A binder for this site has to satisfy two kinds of surface at once. The target, a BadM/Rrf2 family transcriptional regulator, presents a helical face where phenylalanine, leucine, tyrosine and methionine side chains lie among histidines. Around them are lysine, arginine, glutamate and asparagine, along with a loop of small polar residues. Greasy contacts alone would leave the charged groups unanswered, and polar contacts alone would waste the hydrophobic surface. All structures here are models, and changes in binding are judged by a structure predictor's interface score, not at the bench.

Target sequence: MRLTLFSDYTLRVLIYLGIKGGELATVGEIAEAYGISRNHLMKVVHHLATEGLVETVRGKGGGMRLAQAADAVVLGKVVRRTEASTALVECFDPATSECRIEGACNLQRFLGEALQAFYKVLDGYTLADLLRKRTRLRAILMPDLTGTARAGTRPAGRATPRR

Starting binder, 78 residues: DEENFSEEEREILAELRALGEEPEIDKKEFKRILERRLKEGKKNFDELGLKIIEIFDEHPNYSDELKGLFFRFWFEAQ

This is the structural model for those sequences.
């Protein structure tokens, strides 16, 4: 089972904005930080703005930021919406199903229960929970923006001088 | 319309506006309309998508589920 790229990028944008802590970020800087398509991110931003999770500011010095507190962004809700039309197996999608036993299939019921359990686990977590390692995430994603540039590129362990 | 859309793209927008007037929007019909765009290639698809978002703003009968389906389709149809 694999989440879609749309879900992945949606979560990445939310994480990046959470790390920024309310400062504005541009599509360009997020695309550069993750090495991903600006076109895809623009579409993700439109999605998040439509959901009320992101607000955009137009003009020079503009960008985007979270529209809700990180502890109010429930991961299960986010992923359900980005995965809304994903059928785990053929028979979950009535428009395209070719399953001959669809009406009597216990497998469909069992997989439905598993899918609900998956989302129930995610309902127990917020974006704030993803940000618990914010200092490390910031060093990886924003090495030149933190004033602590190269923290993620410094040699592991500064040599402690021996006395 | 001053947009540089093809006749088929303009027809898609007209269909989505008409569908938005129905009290309950058929998800299957919505999917069918979106999938027609694949025949056009991708030249105007980003701009077409922006117009579709405007239609959602004008037509509150489009549910969050249908909007989410559109955003995923728009994202994936690169």
């Amino acid at each position: 089972m694999r989440l879609t790229l749309f879900s992945d990028y949606t979560l990445r944008v939310l994480i990046y904005l959470g790390i920024k802590g309310g400062e504005l970020a541009t599509v360009g800087e997020i695309a550069e930080a993750y090495g991903i398509s600006r076109n895809h991110l623009m579409k993700v931003v439109h999605h998040l703005a439509t959901e009320g999770l992101v607000e955009t500011v137009r003009g020079k010095g503009g960008g985007m930021r979270l529209a809700q507190a990180a502890d109010a962004v429930v991961l299960g809700k986010v992923v359900r919406r980005t995965e809304a039309s994903t059928a785990l197996v053929e028979c979950f999608d009535p428009a395209t199903s070719e399953c001959r036993i669809e009406g009597a299939c216990n497998l469909q019921r069992f997989l439905g229960e598993a899918l609900q359990a998956f989302y129930k686990v995610l309902d127990g977590y917020t974006l704030a929970d993803l940000l618990r390692k914010r200092t490390r995430l910031r060093a990886i994603l924003m090495p030149d923006l933190t004033g602590t540039a190269r923290a993620g590129t410094r040699p592991a362990g500064r040599a402690t001088p021996r006395r | 319309d001053e947009e540089n859309f093809s006749e088929e793209e303009r027809e898609i927008l007209a269909e989505l506006r008409a569908l938005g007037e129905e009290p309950e929007i058929d998800k299957k019909e919505f999917k069918r309309i979106l999938e027609r765009r694949l025949k056009e290639g991708k030249k105007n698809f980003d701009e077409l998508g922006l117009k579709i978002i405007e239609i959602f703003d004008e037509h509150p009968n489009y549910s969050d589920e249908l909007k989410g389906l559109f955003f995923r389709f728009w994202f994936e149809a690169q």

In the starting model, the binder's last helix carries most of the interface. Its Phe71, Trp74 and Phe75 cover target residues from Leu5 to Thr50, while Arg72 reaches target Thr4, Phe6 and Thr86. On the helix before it, Leu50 and Ile53 pack on target His46, and Asp46 pairs with target Lys43 and Asn39.

The first variant carries R72V. The parent's Arg72, on the last helix, packs on target Thr4, Phe6 and Thr86 and hydrogen-bonds to Thr86. The variant ranks much lower, so Arg72 stays. The model no longer places the binder with confidence, and no new contacts can be read. Valine is shorter and has no polar group to replace the hydrogen bond, which probably contributes.

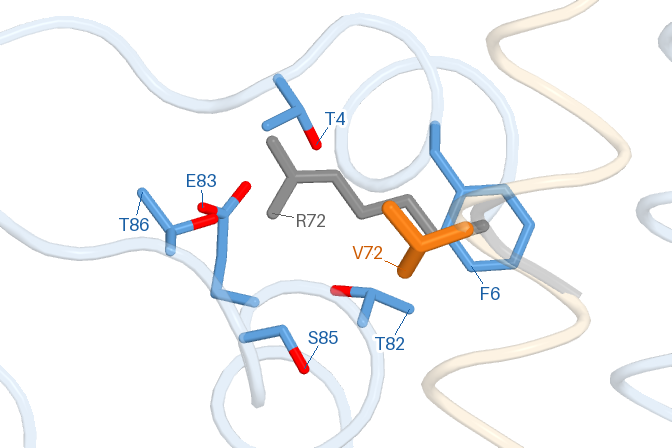
Close-up of R72V laid onto the earlier design's pose, with the old side chain in gray, the new one in orange and target residues including Thr4, Phe6 and Thr86 in blue. Each close-up shows one of several predicted models, with close polar atoms joined by dashes; a bond that most other predictions lack is treated as absent in the text.

Q78D changes the binder's C-terminal residue, where Gln78 hydrogen-bonds to target Asn39 and packs on Asn39 and His40. By the score, the variant is superior, and Asp78 is carried forward. It keeps the hydrogen bond to Asn39 and the packing on His40, and adds a salt bridge with target Lys43. The likely gain is a negative charge beside a positive one.

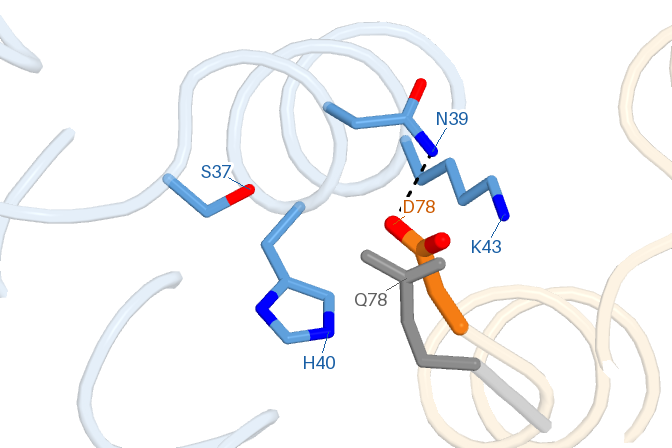
Close-up of Q78D with target Asn39, His40 and Lys43.

The next variant combines K27E, I55L, G68Q and D78Q. In the parent, Lys27 and Gly68 make only marginal contacts, Ile55 makes none, and Asp78 holds target Asn39, His40 and Lys43. The modelled interaction gets weaker, and the parent is kept. Gln68 gains a hydrogen bond to target Glu51 and packs on Arg81, but Gln78 loses the salt bridge with Lys43. That loss may outweigh the gain, though the four mutations are not separated.

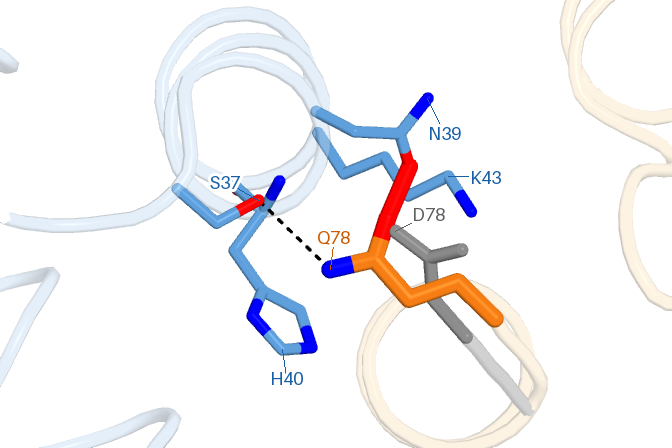
Close-up of D78Q with target Asn39, His40 and Lys43.

F71W enlarges an aromatic residue in the middle of the last helix, where Phe71 packs on target Phe6, His46, His47 and Thr50. This mutation is computed to be strongly unfavorable, and Phe71 remains. The binder is no longer confidently placed, so its contacts cannot be compared. Tryptophan's extra bulk may not fit among these four residues.

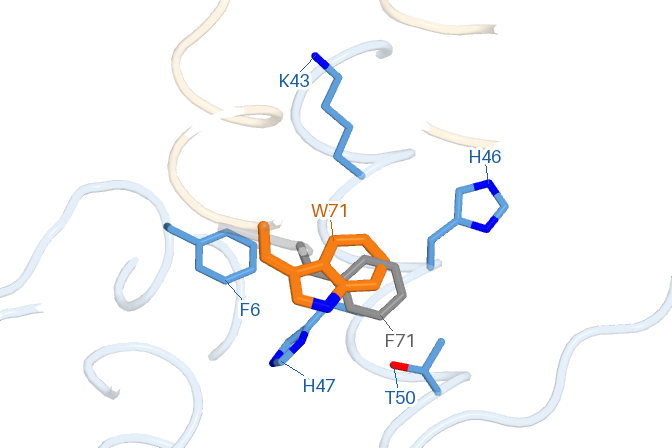
Close-up of F71W with target Phe6, His46, His47 and Thr50.

E22Q, D64P and G68S come together. Glu22 is clear of the target, Asp64 packs on target Arg81 and forms a salt bridge with it, and Gly68 only grazes Phe6 and Arg81. The variant ranks higher than the parent, and all three mutations are carried forward. Pro64 retains only slight contact with target Glu51 and Arg81, whereas Ser68 hydrogen-bonds to Glu51 and packs on Arg81. The small hydroxyl side chain plausibly helps offset the lost salt bridge, but the shares of the three mutations are unknown.

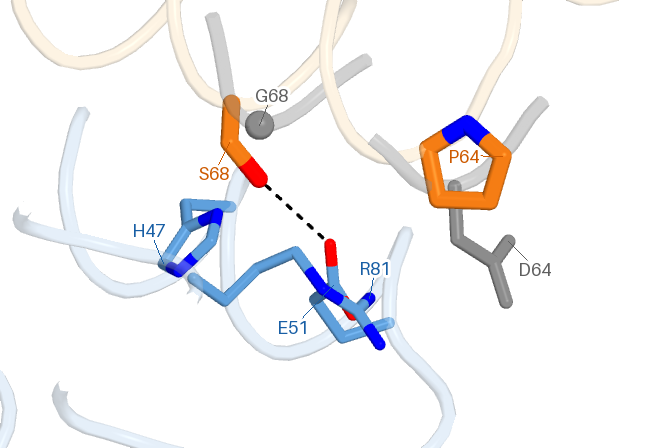
Close-up of G68S and D64P with target Glu51 and Arg81.

D46H, P64Y, E65F and R72F are tried as a set. The parent's Asp46 hydrogen-bonds to target Asn39 and forms a salt bridge with Lys43; Arg72 packs on Phe6 and Thr86 and hydrogen-bonds to Thr86; Pro64 touches lightly and Glu65 not at all. Together they are expected to reduce affinity sharply, and none is kept. Tyr64 packs on target Glu51 and Arg81, Phe65 on Ala84, and Phe72 on Thr4, Phe6 and Ser85. Binder Lys31 also gains a salt bridge with target Glu90. Against this, His46 scarcely meets Lys43, and the hydrogen bonds from Arg72 to Thr86 and from Asp78 to Asn39 disappear. More hydrophobic contact apparently does not make up for the lost polar pairing, although no single mutation can be blamed.

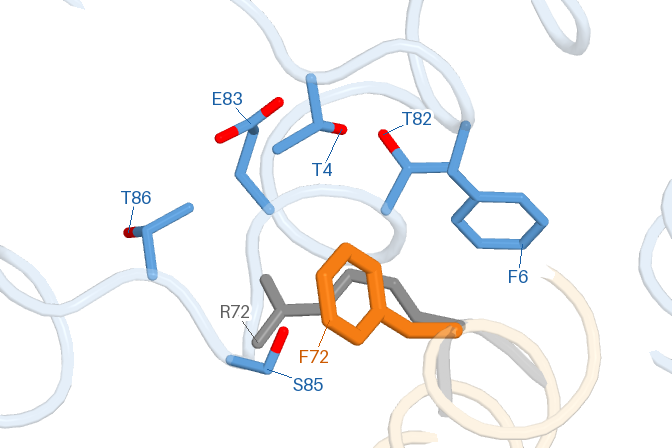
Close-up of R72F with target residues including Thr4, Phe6, Ser85 and Thr86.

L50F, F71Y and F75K alter three residues that face the target. Leu50 packs on target His46, Phe71 on Phe6, His46, His47 and Thr50, and Phe75 on Leu5, Phe6, Tyr9, His40 and Val44. Phe75 also makes a backbone hydrogen bond to His40. The variant falls far below the parent, which is retained. No confident placement survives. A charged lysine is a poor match for the hydrophobic residues around position 75, a likely but unisolated cause.

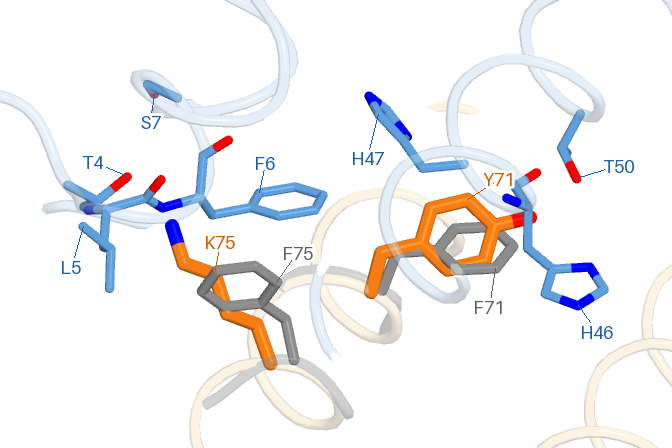
Close-up of F75K and F71Y laid onto the earlier design's pose, with target residues including Leu5, Phe6, His46, His47 and Thr50.

L38Y lies on the binder's second helix, where Leu38 has no steady contact with the target. By the score it is neutral, and the parent keeps Leu38. Tyr38 makes no steady contact either, in line with the flat result, although Arg72 stops packing on target Thr86.

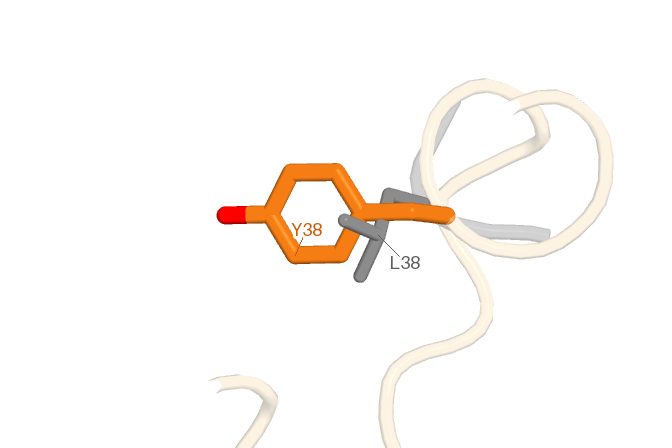
Close-up of L38Y, with no target residue close enough to be drawn.

L69H replaces a leucine on the last helix that just grazes target Ser85. Ranking puts this variant far beneath the parent, and Leu69 is kept. The binder loses its confident placement. So slight a contact does not explain so large a fall.

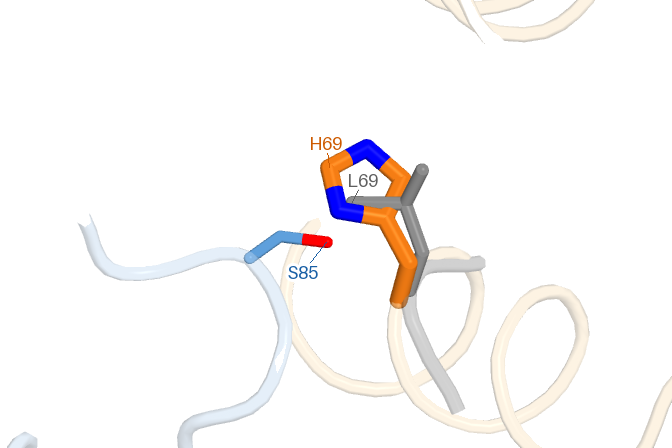
Close-up of L69H laid onto the earlier design's pose, with target Ser85.

F75S tests position 75 alone. Phe75 packs on target Leu5, Phe6, Tyr9, His40 and Val44, with its backbone hydrogen-bonded to His40. The mutation is computed to be very unfavorable, and Phe75 stays. Confident placement is lost again. Serine is too small and polar to replace the aromatic ring's hydrophobic contact, a probable cause.

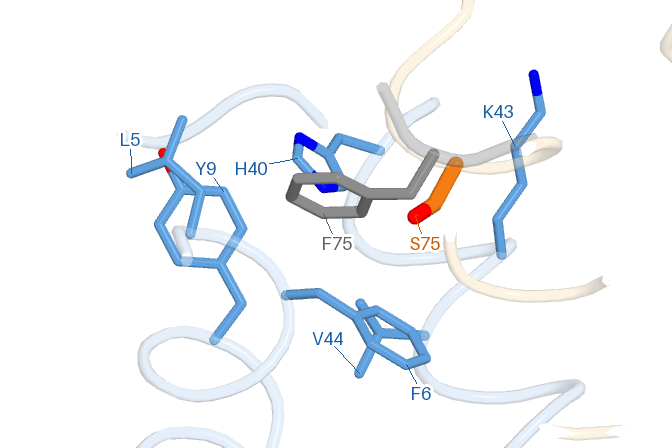
Close-up of F75S with target residues including Leu5, Phe6, Tyr9, His40 and Val44.

K67S, R72I and F75W follow as one variant. Lys67 brushes target Thr50, while Arg72 and Phe75 make the contacts already described. The modelled interaction becomes much weaker, and the parent stands. Trp75 still packs on target Leu5, Phe6, Tyr9 and His40, and its side chain adds a hydrogen bond to the backbone of His40, but it loses Val44. Ile72 packs on Phe6, Thr82, Ala84 and Ser85 without the hydrogen bond to Thr86, and Phe71 no longer packs on Phe6. Losing arginine's polar group is one plausible cause, not separable from the change at 75.

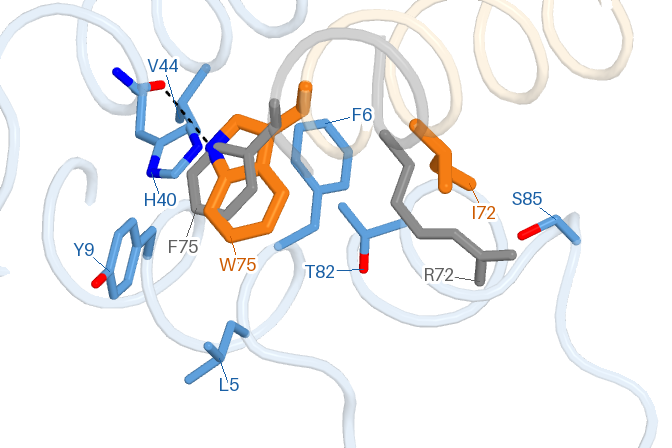
Close-up of F75W and R72I with target residues including Leu5, Phe6, Tyr9, His40 and Ser85.

W74F trims the other large aromatic residue of the last helix. Trp74 packs on target Met42, Lys43 and His46, and its backbone hydrogen-bonds to Lys43. The variant is heavily inferior by the score, so Trp74 remains. Phe74 keeps the backbone hydrogen bond and the packing on Lys43, but loses Met42 and His46. The smaller ring probably covers too little of the target.

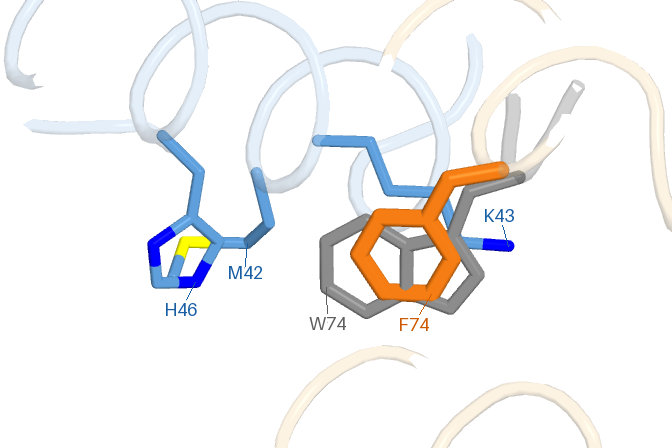
Close-up of W74F with target Met42, Lys43 and His46.

K27I, R37M, K42F and L69H are joined in the next variant. Lys27 and Leu69 only graze target Ser85, and Arg37 and Phe42's predecessor, Lys42, touch nothing steadily. This combination is expected to enhance affinity, and all four mutations are carried forward. His69 now hydrogen-bonds to Ser85 and packs on it, a reasonable pairing of polar groups. Arg72 gains packing on Thr4 and gives up packing on Thr86. Since L69H alone does badly, the benefit seems to depend on its companions, yet none of them steadily touches the target, and the contacts do not show how they help.

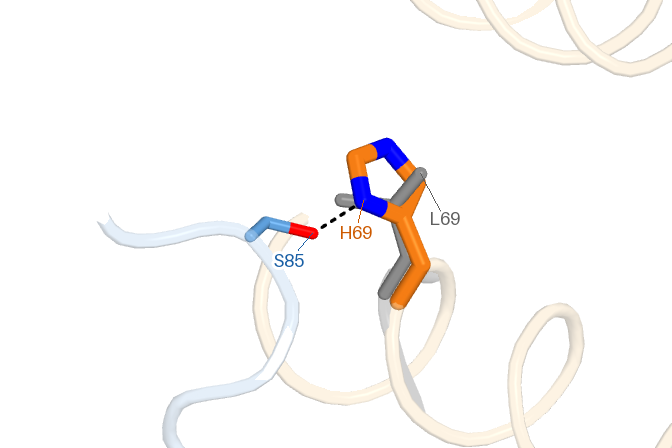
Close-up of L69H with target Ser85.

D46E, I53M, R72W and F75E change four contact residues. Asp46 pairs with target Asn39 and Lys43, Ile53 packs on His46, Arg72 packs on Thr4 and Phe6 and hydrogen-bonds to Thr86, and Phe75 fills its usual place. The variant drops a long way in rank, and the parent is unchanged. No confident placement remains. A charged glutamate at 75 would suit the surrounding hydrophobic residues badly, which may be part of the reason.

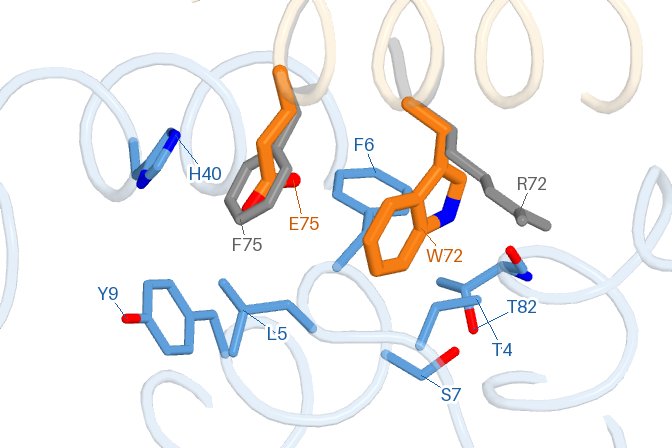
Close-up of F75E and R72W laid onto the earlier design's pose, with target residues including Thr4, Leu5, Phe6, Tyr9 and His40.

D1P changes the binder's first residue, which lies away from the target. The score barely distinguishes the variant from the parent, and Asp1 is kept. Pro1 makes no steady contact either, consistent with the lack of effect.

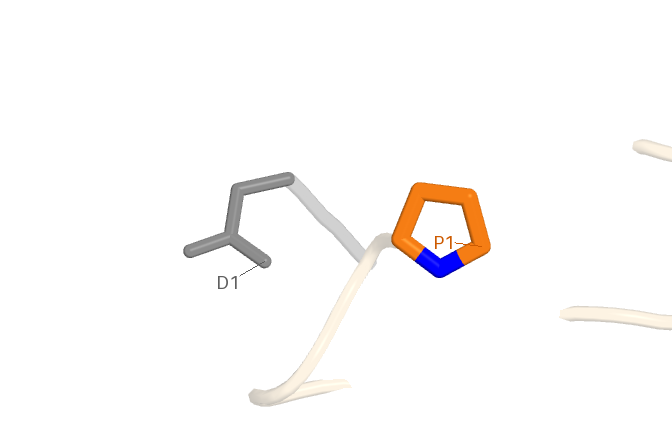
Close-up of D1P, the old binder laid onto the new pose, with no target residue close enough to be drawn.

The overall best is therefore the parent that gained K27I, R37M, K42F and L69H, on top of Q78D, E22Q, D64P and G68S. It is predicted to be far superior to the starting binder.

Final binder: DEENFSEEEREILAELRALGEQPEIDIKEFKRILERMLKEGFKNFDELGLKIIEIFDEHPNYSPELKSHFFRFWFEAD

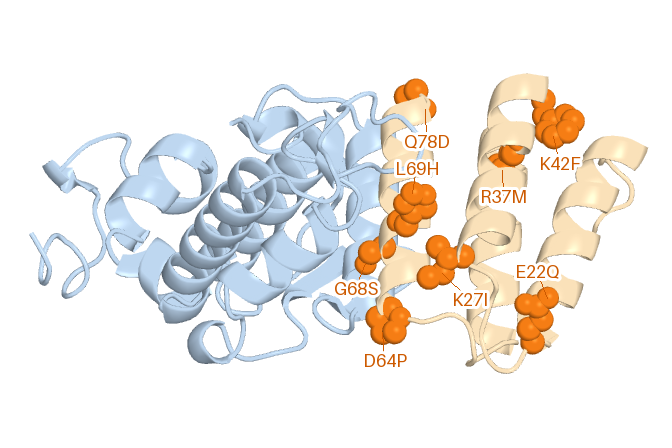
The whole final complex, with the target in pale blue, the binder in pale orange and the side chains that differ from the start as orange spheres.

The predictions favor a binder whose last helix sets three aromatic residues against this target. Position 71 favors phenylalanine: tryptophan alone fails, and tyrosine fails in company. Position 74 needs tryptophan's full size, since phenylalanine falls short. Position 75 also favors phenylalanine; serine alone is poor, and lysine, glutamate and tryptophan appear only in losing combinations. Between them, Arg72 should stay, because valine alone is costly and no variant with phenylalanine, isoleucine or tryptophan there does well.

Around this core, the target's Lys43 calls for acid. Asp78 is the clearest case, improving on glutamine by itself. Asp46 makes a similar pairing, and both variants that replace it do much worse, though always alongside other changes. Leu50 and Ile53 are best left packing on target His46, with the same caution. Near target Glu51 and Arg81, a small polar serine at 68 belongs to a winning set, but its own share is untested. His69 can pair with target Ser85, but is favored only with its companion mutations. Above all, avoid trading the arginine or the aromatic core for other side chains; positions 1 and 38, far from the target, matter little in the changes tried.